The target is a bacterial protein of the gamma carbonic anhydrase family.

Target sequence: MPQIEPRIHPSVFVAEGAVIRGDVEIGAESSIWFGVVIRGDVDVVRIGERTNVQDGVIIHVSKGFPVHIGNNVTIGHGAVVHGATVEDGALIAIRATVLDGAHIGAGAMVGAGALVPPGMHVPPGTLALGVPARIVGPLDDAKKAYLKHAAEAYIRHAREYREGKW

Starting minibinder sequence: GPSELREQRRAELEEFARDVFKIMLKKLAKELNLTRDEQRELASEFREKMESGEFTESGDFMLGFMALEAFVNTFRRRMERRQGQ

Predicted starting complex, target first:
């Protein structure tokens, strides 16, 4: 039954070495970087617009735990998003892990190397750090600026790659 | 060519680092009531590290931001020790 093909908007950059299989949708101006694995086999994966999924990220699902990633989200190098929801404008930092049923609120940040356990809710605009992750407070202006810069920069970087400049 | 793109990427990261540093300096100066000399000390150290490539050498915004945070946090701890010794 693996007849379902990913539906990837034509403007999306998909890097060499990325593997995307199953019931996966990816919206306009998003980018999927080198060595990424996305599998929507036992449930669905939905990725919005202008979202960057950086090198080596793994996105997978469990039955009953789809992945919903919104618009303008940054998923940092080597992160794992498994069966979780990541709302618009959030950032999942390098090597962070977000597990089944977790919910990352709009504009929230999961810090580098953090582990968000199953079912944990990270409120909008807050920072979660550690293993297991804890909410440490609202994002300050520096982190908000970083989230915005990262998301915007990856749209430009993806265009460079699509145009063969690298 | 590739050298031009590398220069553009470095410039993007430098602009990013400067923008974010201004925000961090303003916040820290207010939180710790930094003197004008202390603010100049932080700014001078930032410029030295920018010149050495500390915030840009990775070529990555996330790692650059982490380096900048570490730098500012080190300065904060130093100021707190001076004030709370």
């Amino acid at each position: 039954m693996p007849q379902i093909e990913p539906r990837i908007h034509p403007s999306v950059f998909v890097a060499e070495g990325a593997v995307i299989r199953g019931d996966v949708e990816i919206g306009a101006e998003s980018s999927i970087w080198f060595g990424v694995v996305i599998r929507g086999d036992v449930d669905v994966v939905r990725i919005g617009e202008r979202t960057n999924v950086q090198d080596g990220v793994i996105i997978h699902v469990s039955k009953g735990f789809p992945v919903h990633i919104g618009n303008n989200v940054t998923i940092g190098h080597g992160a794992v998003v498994h069966g979780a929801t990541v709302e618009d404008g959030a950032l999942i930092a390098i090597r962070a892990t977000v597990l089944d049923g977790a919910h990352i609120g709009a504009g929230a940040m999961v810090g580098a190397g953090a582990l968000v356990p199953p079912g944990m809710h990270v409120p909008p605009g807050t920072l979660a750090l550690g293993v297991p992750a804890r909410i440490v407070g609202p994002l300050d202006d520096a982190k908000k600026a970083y989230l915005k810069h990262a998301a915007e920069a990856y749209i430009r970087h993806a265009r460079e790659y699509r145009e063969g400049k690298w | 060519g590739p050298s031009e793109l590398r220069e553009q990427r470095r410039a993007e990261l430098e602009e990013f680092a400067r923008d974010v540093f201004k925000i961090m300096l303003k916040k820290l100066a207010k939180e710790l009531n930094l003197t004008r000399d202390e603010q100049r000390e932080l700014a001078s150290e930032f410029r030295e590290k920018m010149e050495s490539g500390e915030f840009t050498e990775s070529g990555d915004f996330m790692l650059g931001f982490m380096a900048l945070e570490a730098f500012v946090n080190t300065f904060r701890r130093r100021m707190e020790r001076r004030q709370g010794q």

All structures and changes in binding described here come from computational prediction, and none has been observed in an experiment.

Q: Do the substitutions E12K and E69L make the starting binder stick better to the target?

A: No, predicted binding is far worse. In the binder's first helix, E12 forms a salt bridge with target R156 and a hydrogen bond to target H157. Lysine loses both and puts a positive charge beside the arginine. In the third helix, E69 pairs with target K143, whereas leucine finds no lasting partner. The charge reversal is a plausible cause, though the two changes are not separated. The starting design remains the baseline, meaning the best design so far.

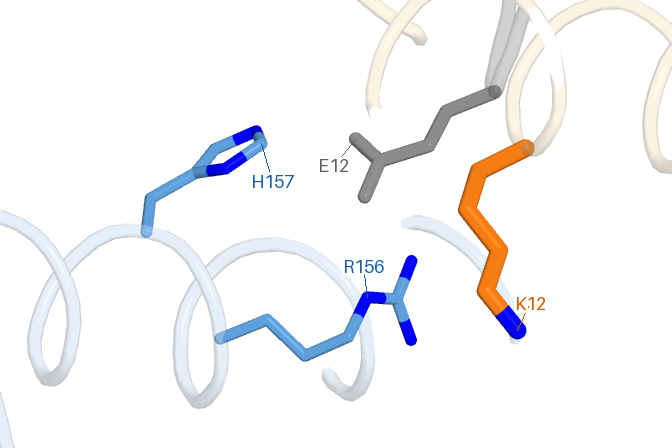
E12K beside target R156 and H157, with the old side chain in gray, the new one in orange and target residues in blue. In every panel, a dashed line is a polar contact in that particular model; some don't hold up in repeat predictions, and the text doesn't count them.

Q: Does M66W reduce the binder's affinity for the target?

A: No, predicted affinity is about the same. Methionine at this third-helix position rests against A112 in a target loop, and so does tryptophan. The larger ring apparently fits but reaches no new partner, and the baseline is unchanged.

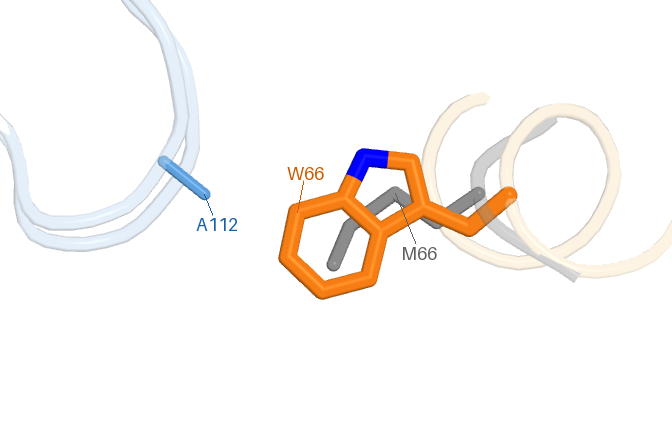
M66W next to target A112.

Q: Do R9S and L63F disrupt the binder's association with the target?

A: Yes, the modelled association is much weaker. Binder R9, in the first helix, lies against target H157, hydrogen bonds to it and makes a salt bridge with target E160. Serine is short and uncharged, and only grazes the histidine. Binder position 63 touches target I94 as either leucine or phenylalanine. The missing arginine therefore seems the likelier cause, and neither substitution is kept.

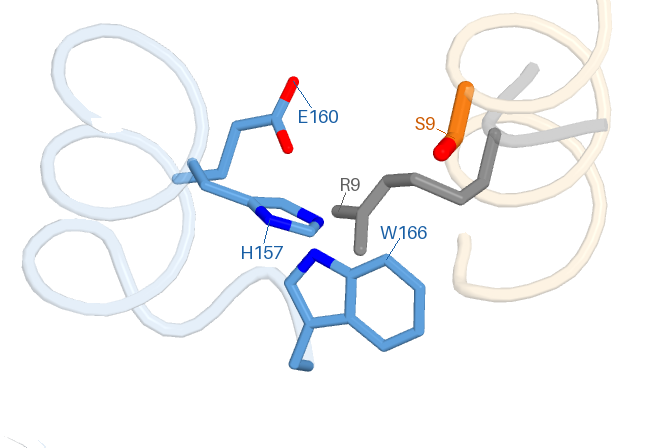
R9S with target H157, E160 and W166.

Q: Do I23L and F65Y make the binder stick better?

A: Yes, they improve predicted binding. Leucine keeps isoleucine's contacts with D141 and A142 at the start of a target helix. Tyrosine at binder position 65 stays against target Y146 but gives up phenylalanine's contacts with A142 and K143, while binder K27 settles against target D140. These contacts do not clearly explain the gain, although leucine generally suits a helix better than isoleucine does. Both substitutions enter the baseline.

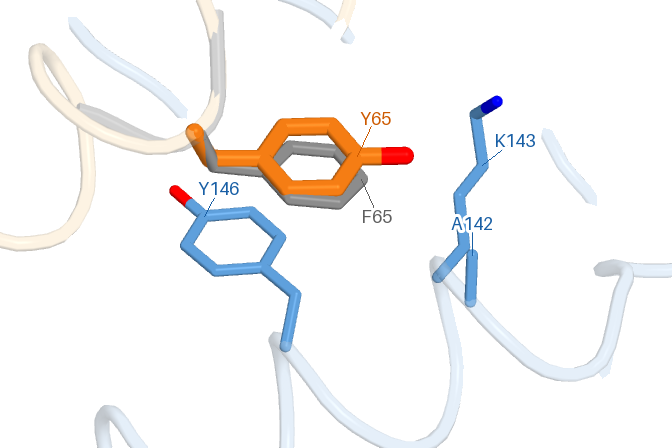
F65Y with target A142, K143 and Y146.

Q: Does F16M reduce affinity for the target?

A: No, it raises the predicted affinity. Phenylalanine in the binder's first helix touches target Y146 and H149, and methionine retains only H149. Its neighbors gain, however: binder E15 now meets H149, and binder V20 meets target A145 and Y146. A slimmer, flexible side chain may let the two helices fit together more closely. M16 is carried forward.

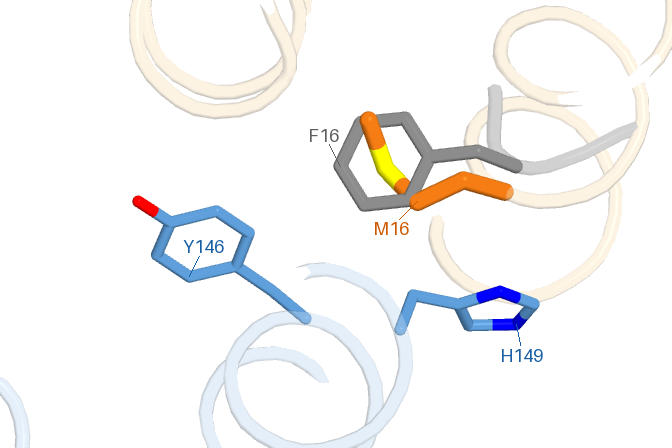
F16M with target Y146 and H149.

Q: Does V20T disrupt the association?

A: Yes, the model predicts a large loss. Binder V20 nestles against target A142, A145 and Y146, while threonine reaches only A142. Farther away, binder F61 loses touch with target A150. Threonine has nearly the shape of valine but carries a hydroxyl in place of a methyl group. This suggests that the patch needs a nonpolar partner and offers the hydroxyl little in return for shedding water. Valine stays.

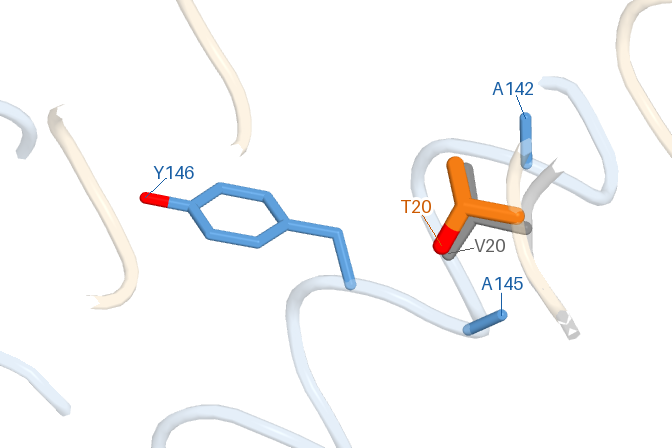
V20T with target A142, A145 and Y146.

Q: Do R9D and M62L help the binder hold on to the target?

A: No, binding is expected to be far worse. Aspartate at binder position 9 loses arginine's interactions with target H157 and brings a negative charge close to target E160, replacing attraction with likely repulsion. In the third helix, leucine keeps methionine's contacts with target A93, I94 and Y146 but no longer reaches G76 or L91. Either change could cost binding, and the baseline keeps neither.

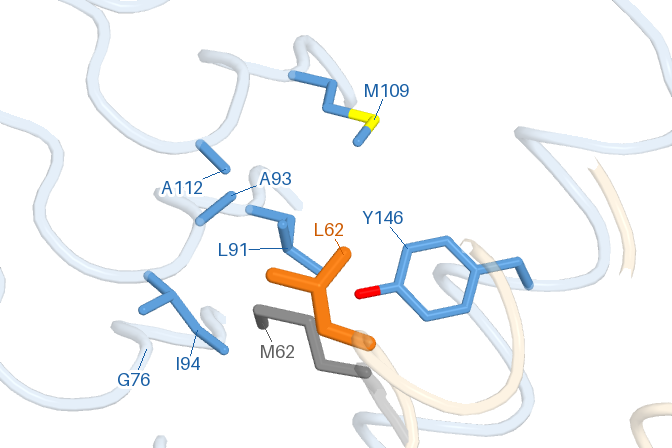
M62L among target G76, L91, A93, I94, M109, A112 and Y146.

Q: Do R9I and K27R lower the binder's affinity?

A: Yes, predicted affinity falls sharply, and the model cannot place the binder reliably, so the new contacts are unknown. In the baseline, binder R9 pairs with target E160 and binder K27 with target D140. Arginine at 27 preserves the positive charge, but isoleucine at 9 can form neither a salt bridge nor a side-chain hydrogen bond. Suspicion again falls on the loss of R9, though it is not tested alone. The baseline stands.

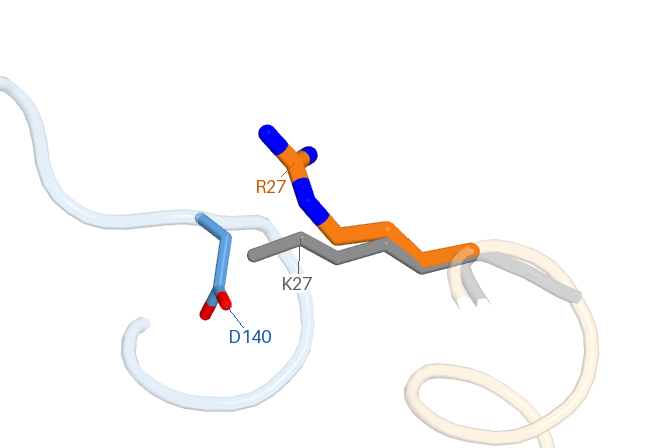
K27R near target D140, with the variant superimposed on the baseline's pose.

Q: Do F61I and M62E disrupt the association?

A: No, they are predicted to promote it. At binder position 61, isoleucine keeps target H149 and A150 but releases A153 and H157, which binder E12 now lies against. The smaller side chain may be making room for it. At position 62, glutamate gives up target G76 and L91, keeps A93, I94 and Y146, and adds a hydrogen bond to the backbone of I94. An available backbone amide can satisfy a carboxylate even among nonpolar side chains. The gain belongs to the pair, and both join the baseline.

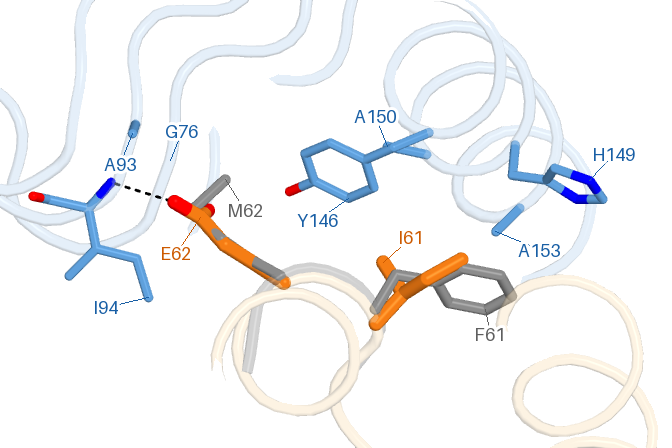
F61I and M62E with target G76, A93, I94, Y146, H149, A150 and A153.

Q: Do E62M and E69N make the binder stick better?

A: No, predicted binding stays roughly where it was. The restored methionine loses the backbone hydrogen bond and the contact with target Y146, but reaches target T74 and L91 while keeping A93 and I94. Asparagine at 69 drops the salt bridge to target K143, and binder M24 slips away from target A142. Unless opposing effects cancel, neither the hydrogen bond nor this salt bridge is essential. That would point to E12K as the main problem in the first variant. The baseline keeps both glutamates.

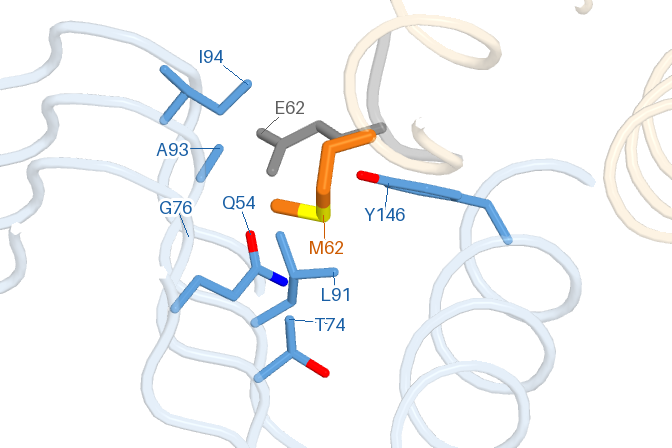
E62M with target Q54, T74, G76, L91, A93, I94 and Y146.

Q: Does L5N reduce affinity?

A: No, it leaves the computed affinity about as it is. Near the start of the binder's first helix, L5 touches target E160 and the terminal residues K165 and W166. Asparagine stays against W166 and hydrogen bonds to the backbone of K165. A polar contact seems able to stand in for nonpolar packing at this end of the interface. With no clear gain, L5 remains.

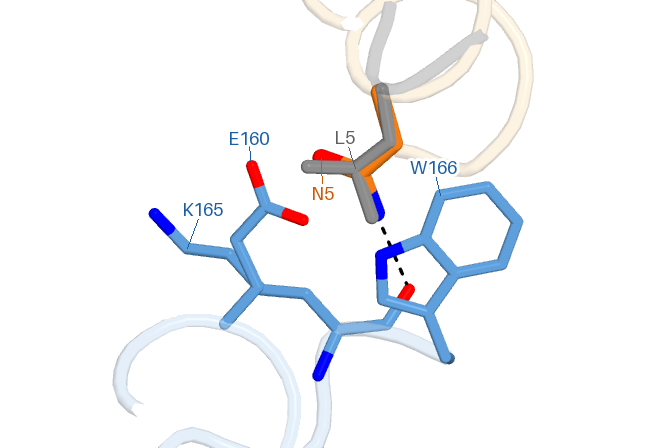
L5N with target E160, K165 and W166.

Q: Do M16R and L23F interfere with association?

A: Yes, the predicted association is far weaker, and no trustworthy bound arrangement emerges. In the baseline, binder M16 lies against target H149 and binder L23 against target D141 and A142. One substitution introduces a long, charged side chain and the other a bulky ring, but this variant alone cannot show which matters. Neither is adopted.

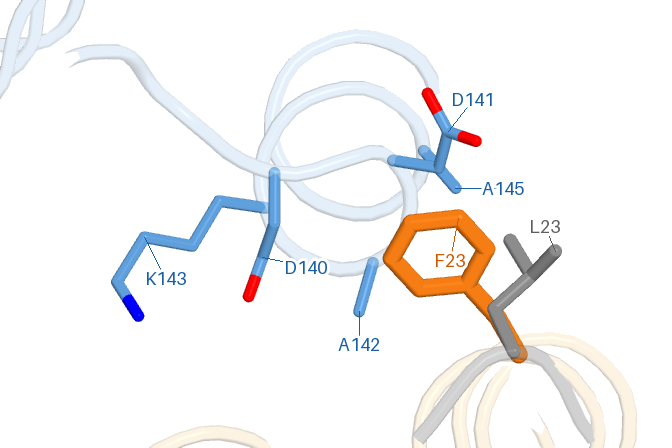
L23F near target D140, D141, A142, K143 and A145, with the variant superimposed on the baseline's pose.

Q: Does L23F by itself make the binder stick better?

A: No, predicted binding hardly moves. Phenylalanine keeps leucine's contacts with target D141 and A142 and extends to A145. Since the ring is tolerated, the previous loss probably comes from M16R, alone or in combination, perhaps because a charge fits poorly where the helices meet. The baseline retains L23.

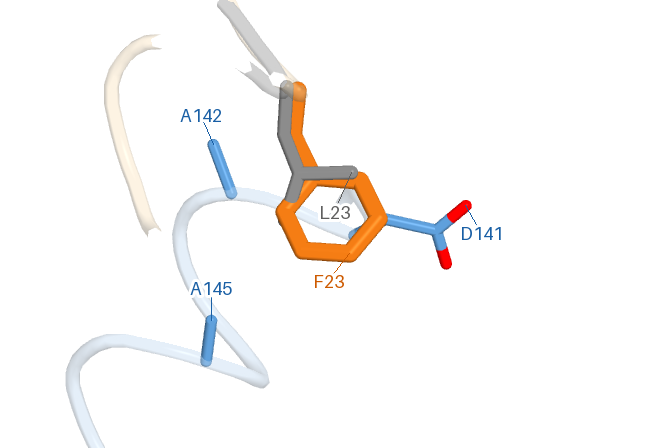
L23F with target D141, A142 and A145.

Q: Do M16L and L63Y reduce affinity?

A: Yes, predicted affinity drops. Binder position 16 still touches target H149, and position 63 still touches target I94. Binder I61, however, shifts off H149 toward target Y146 and A153. Branched leucine or the larger tyrosine may disturb the neighboring packing, but the contacts do not settle which. M16 and L63 stay.

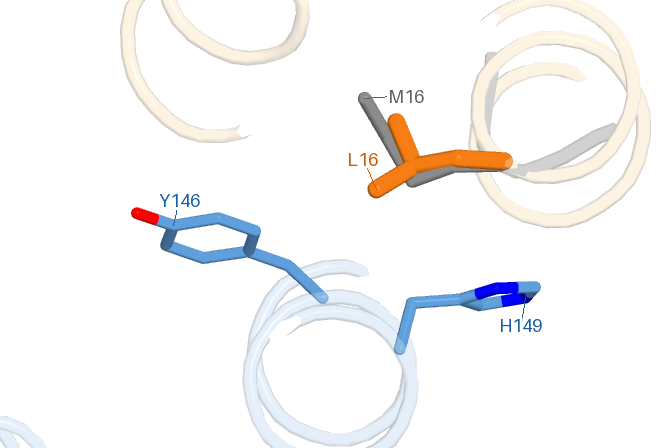
M16L with target Y146 and H149.

Q: Do R6K and I61K disrupt the association?

A: Yes, the modelled association suffers greatly. Lysine at binder position 6 rests on target W166, which arginine only brushes. Lysine at 61 keeps target H149 and trades A150 for A153, while binder E12 loses its packing against A153 and H157. A positive charge facing these alanines, with no acidic partner, is the more plausible culprit, though it is not isolated. The baseline is unchanged.

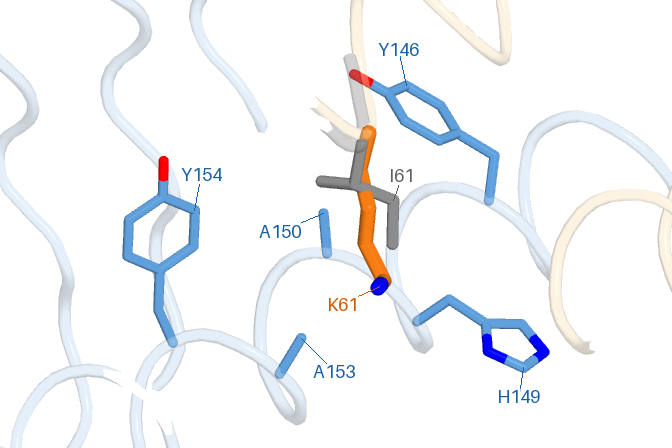
I61K with target Y146, H149, A150, A153 and Y154.

Q: Do L5I and R6Q improve the binder's hold on the target?

A: No, binding is predicted to be about the same. Isoleucine keeps target K165 and W166 but loses E160, and glutamine gives up arginine's faint contact with W166. Binder E12 again loses its packing against target A153 and H157, so that loss alone probably does not explain the previous result. This end of the helix appears tolerant, and neither substitution is kept.

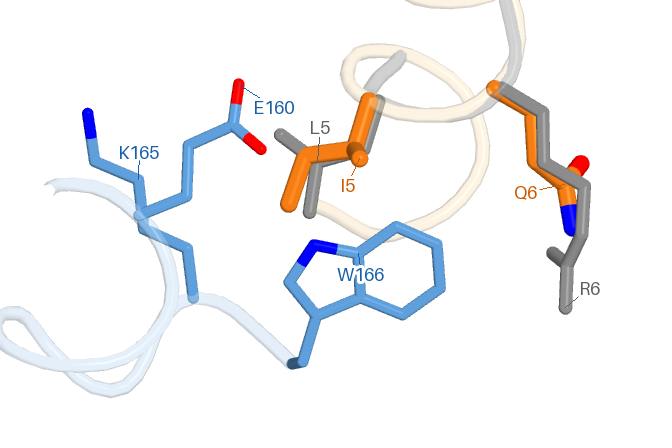
L5I and R6Q with target E160, K165 and W166.

The best design overall carries F16M, I23L, F61I, M62E and F65Y. It is predicted to bind far better than the starting design, with a confidently modelled interface.

Final sequence: GPSELREQRRAELEEMARDVFKLMLKKLAKELNLTRDEQRELASEFREKMESGEFTESGDIELGYMALEAFVNTFRRRMERRQGQ

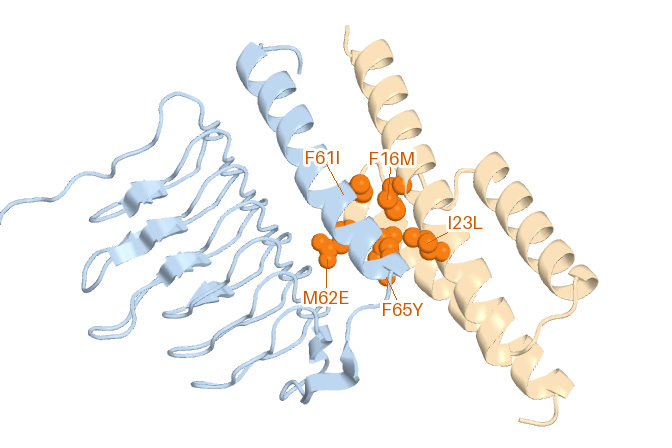
The final complex, with the target in pale blue, the binder in pale orange and side chains that differ from the start as orange spheres.

The predictions favor a binder whose first and third helices cover the target helix running from D141 to Y161, with nonpolar side chains in the middle. The clearest single-substitution evidence supports valine over threonine at binder position 20, against target A142, A145 and Y146, and methionine over phenylalanine at 16, against target H149. Binder I61, L23 and Y65 complete this surface, though each arrives as part of a pair.

Around that center, the predictions favor complementary charges: binder R9 facing target E160 and E12 facing target R156, both hydrogen bonded to H157. Binder K27 and E69 pair with target D140 and K143, although the latter pairing looks dispensable. Beside target I94, binder position 62 appears to accept glutamate or methionine, and leucine is the best-supported choice at 63. Positions 5, 6, 23 and 66 allow some variation.

Judging largely from paired substitutions, the changes to avoid are losing R9, reversing the charge at 12, and placing a positive charge at 16 or 61. A hydroxyl at 20 is predicted to be costly on its own, and added bulk at 23 or 66 brings no predicted benefit.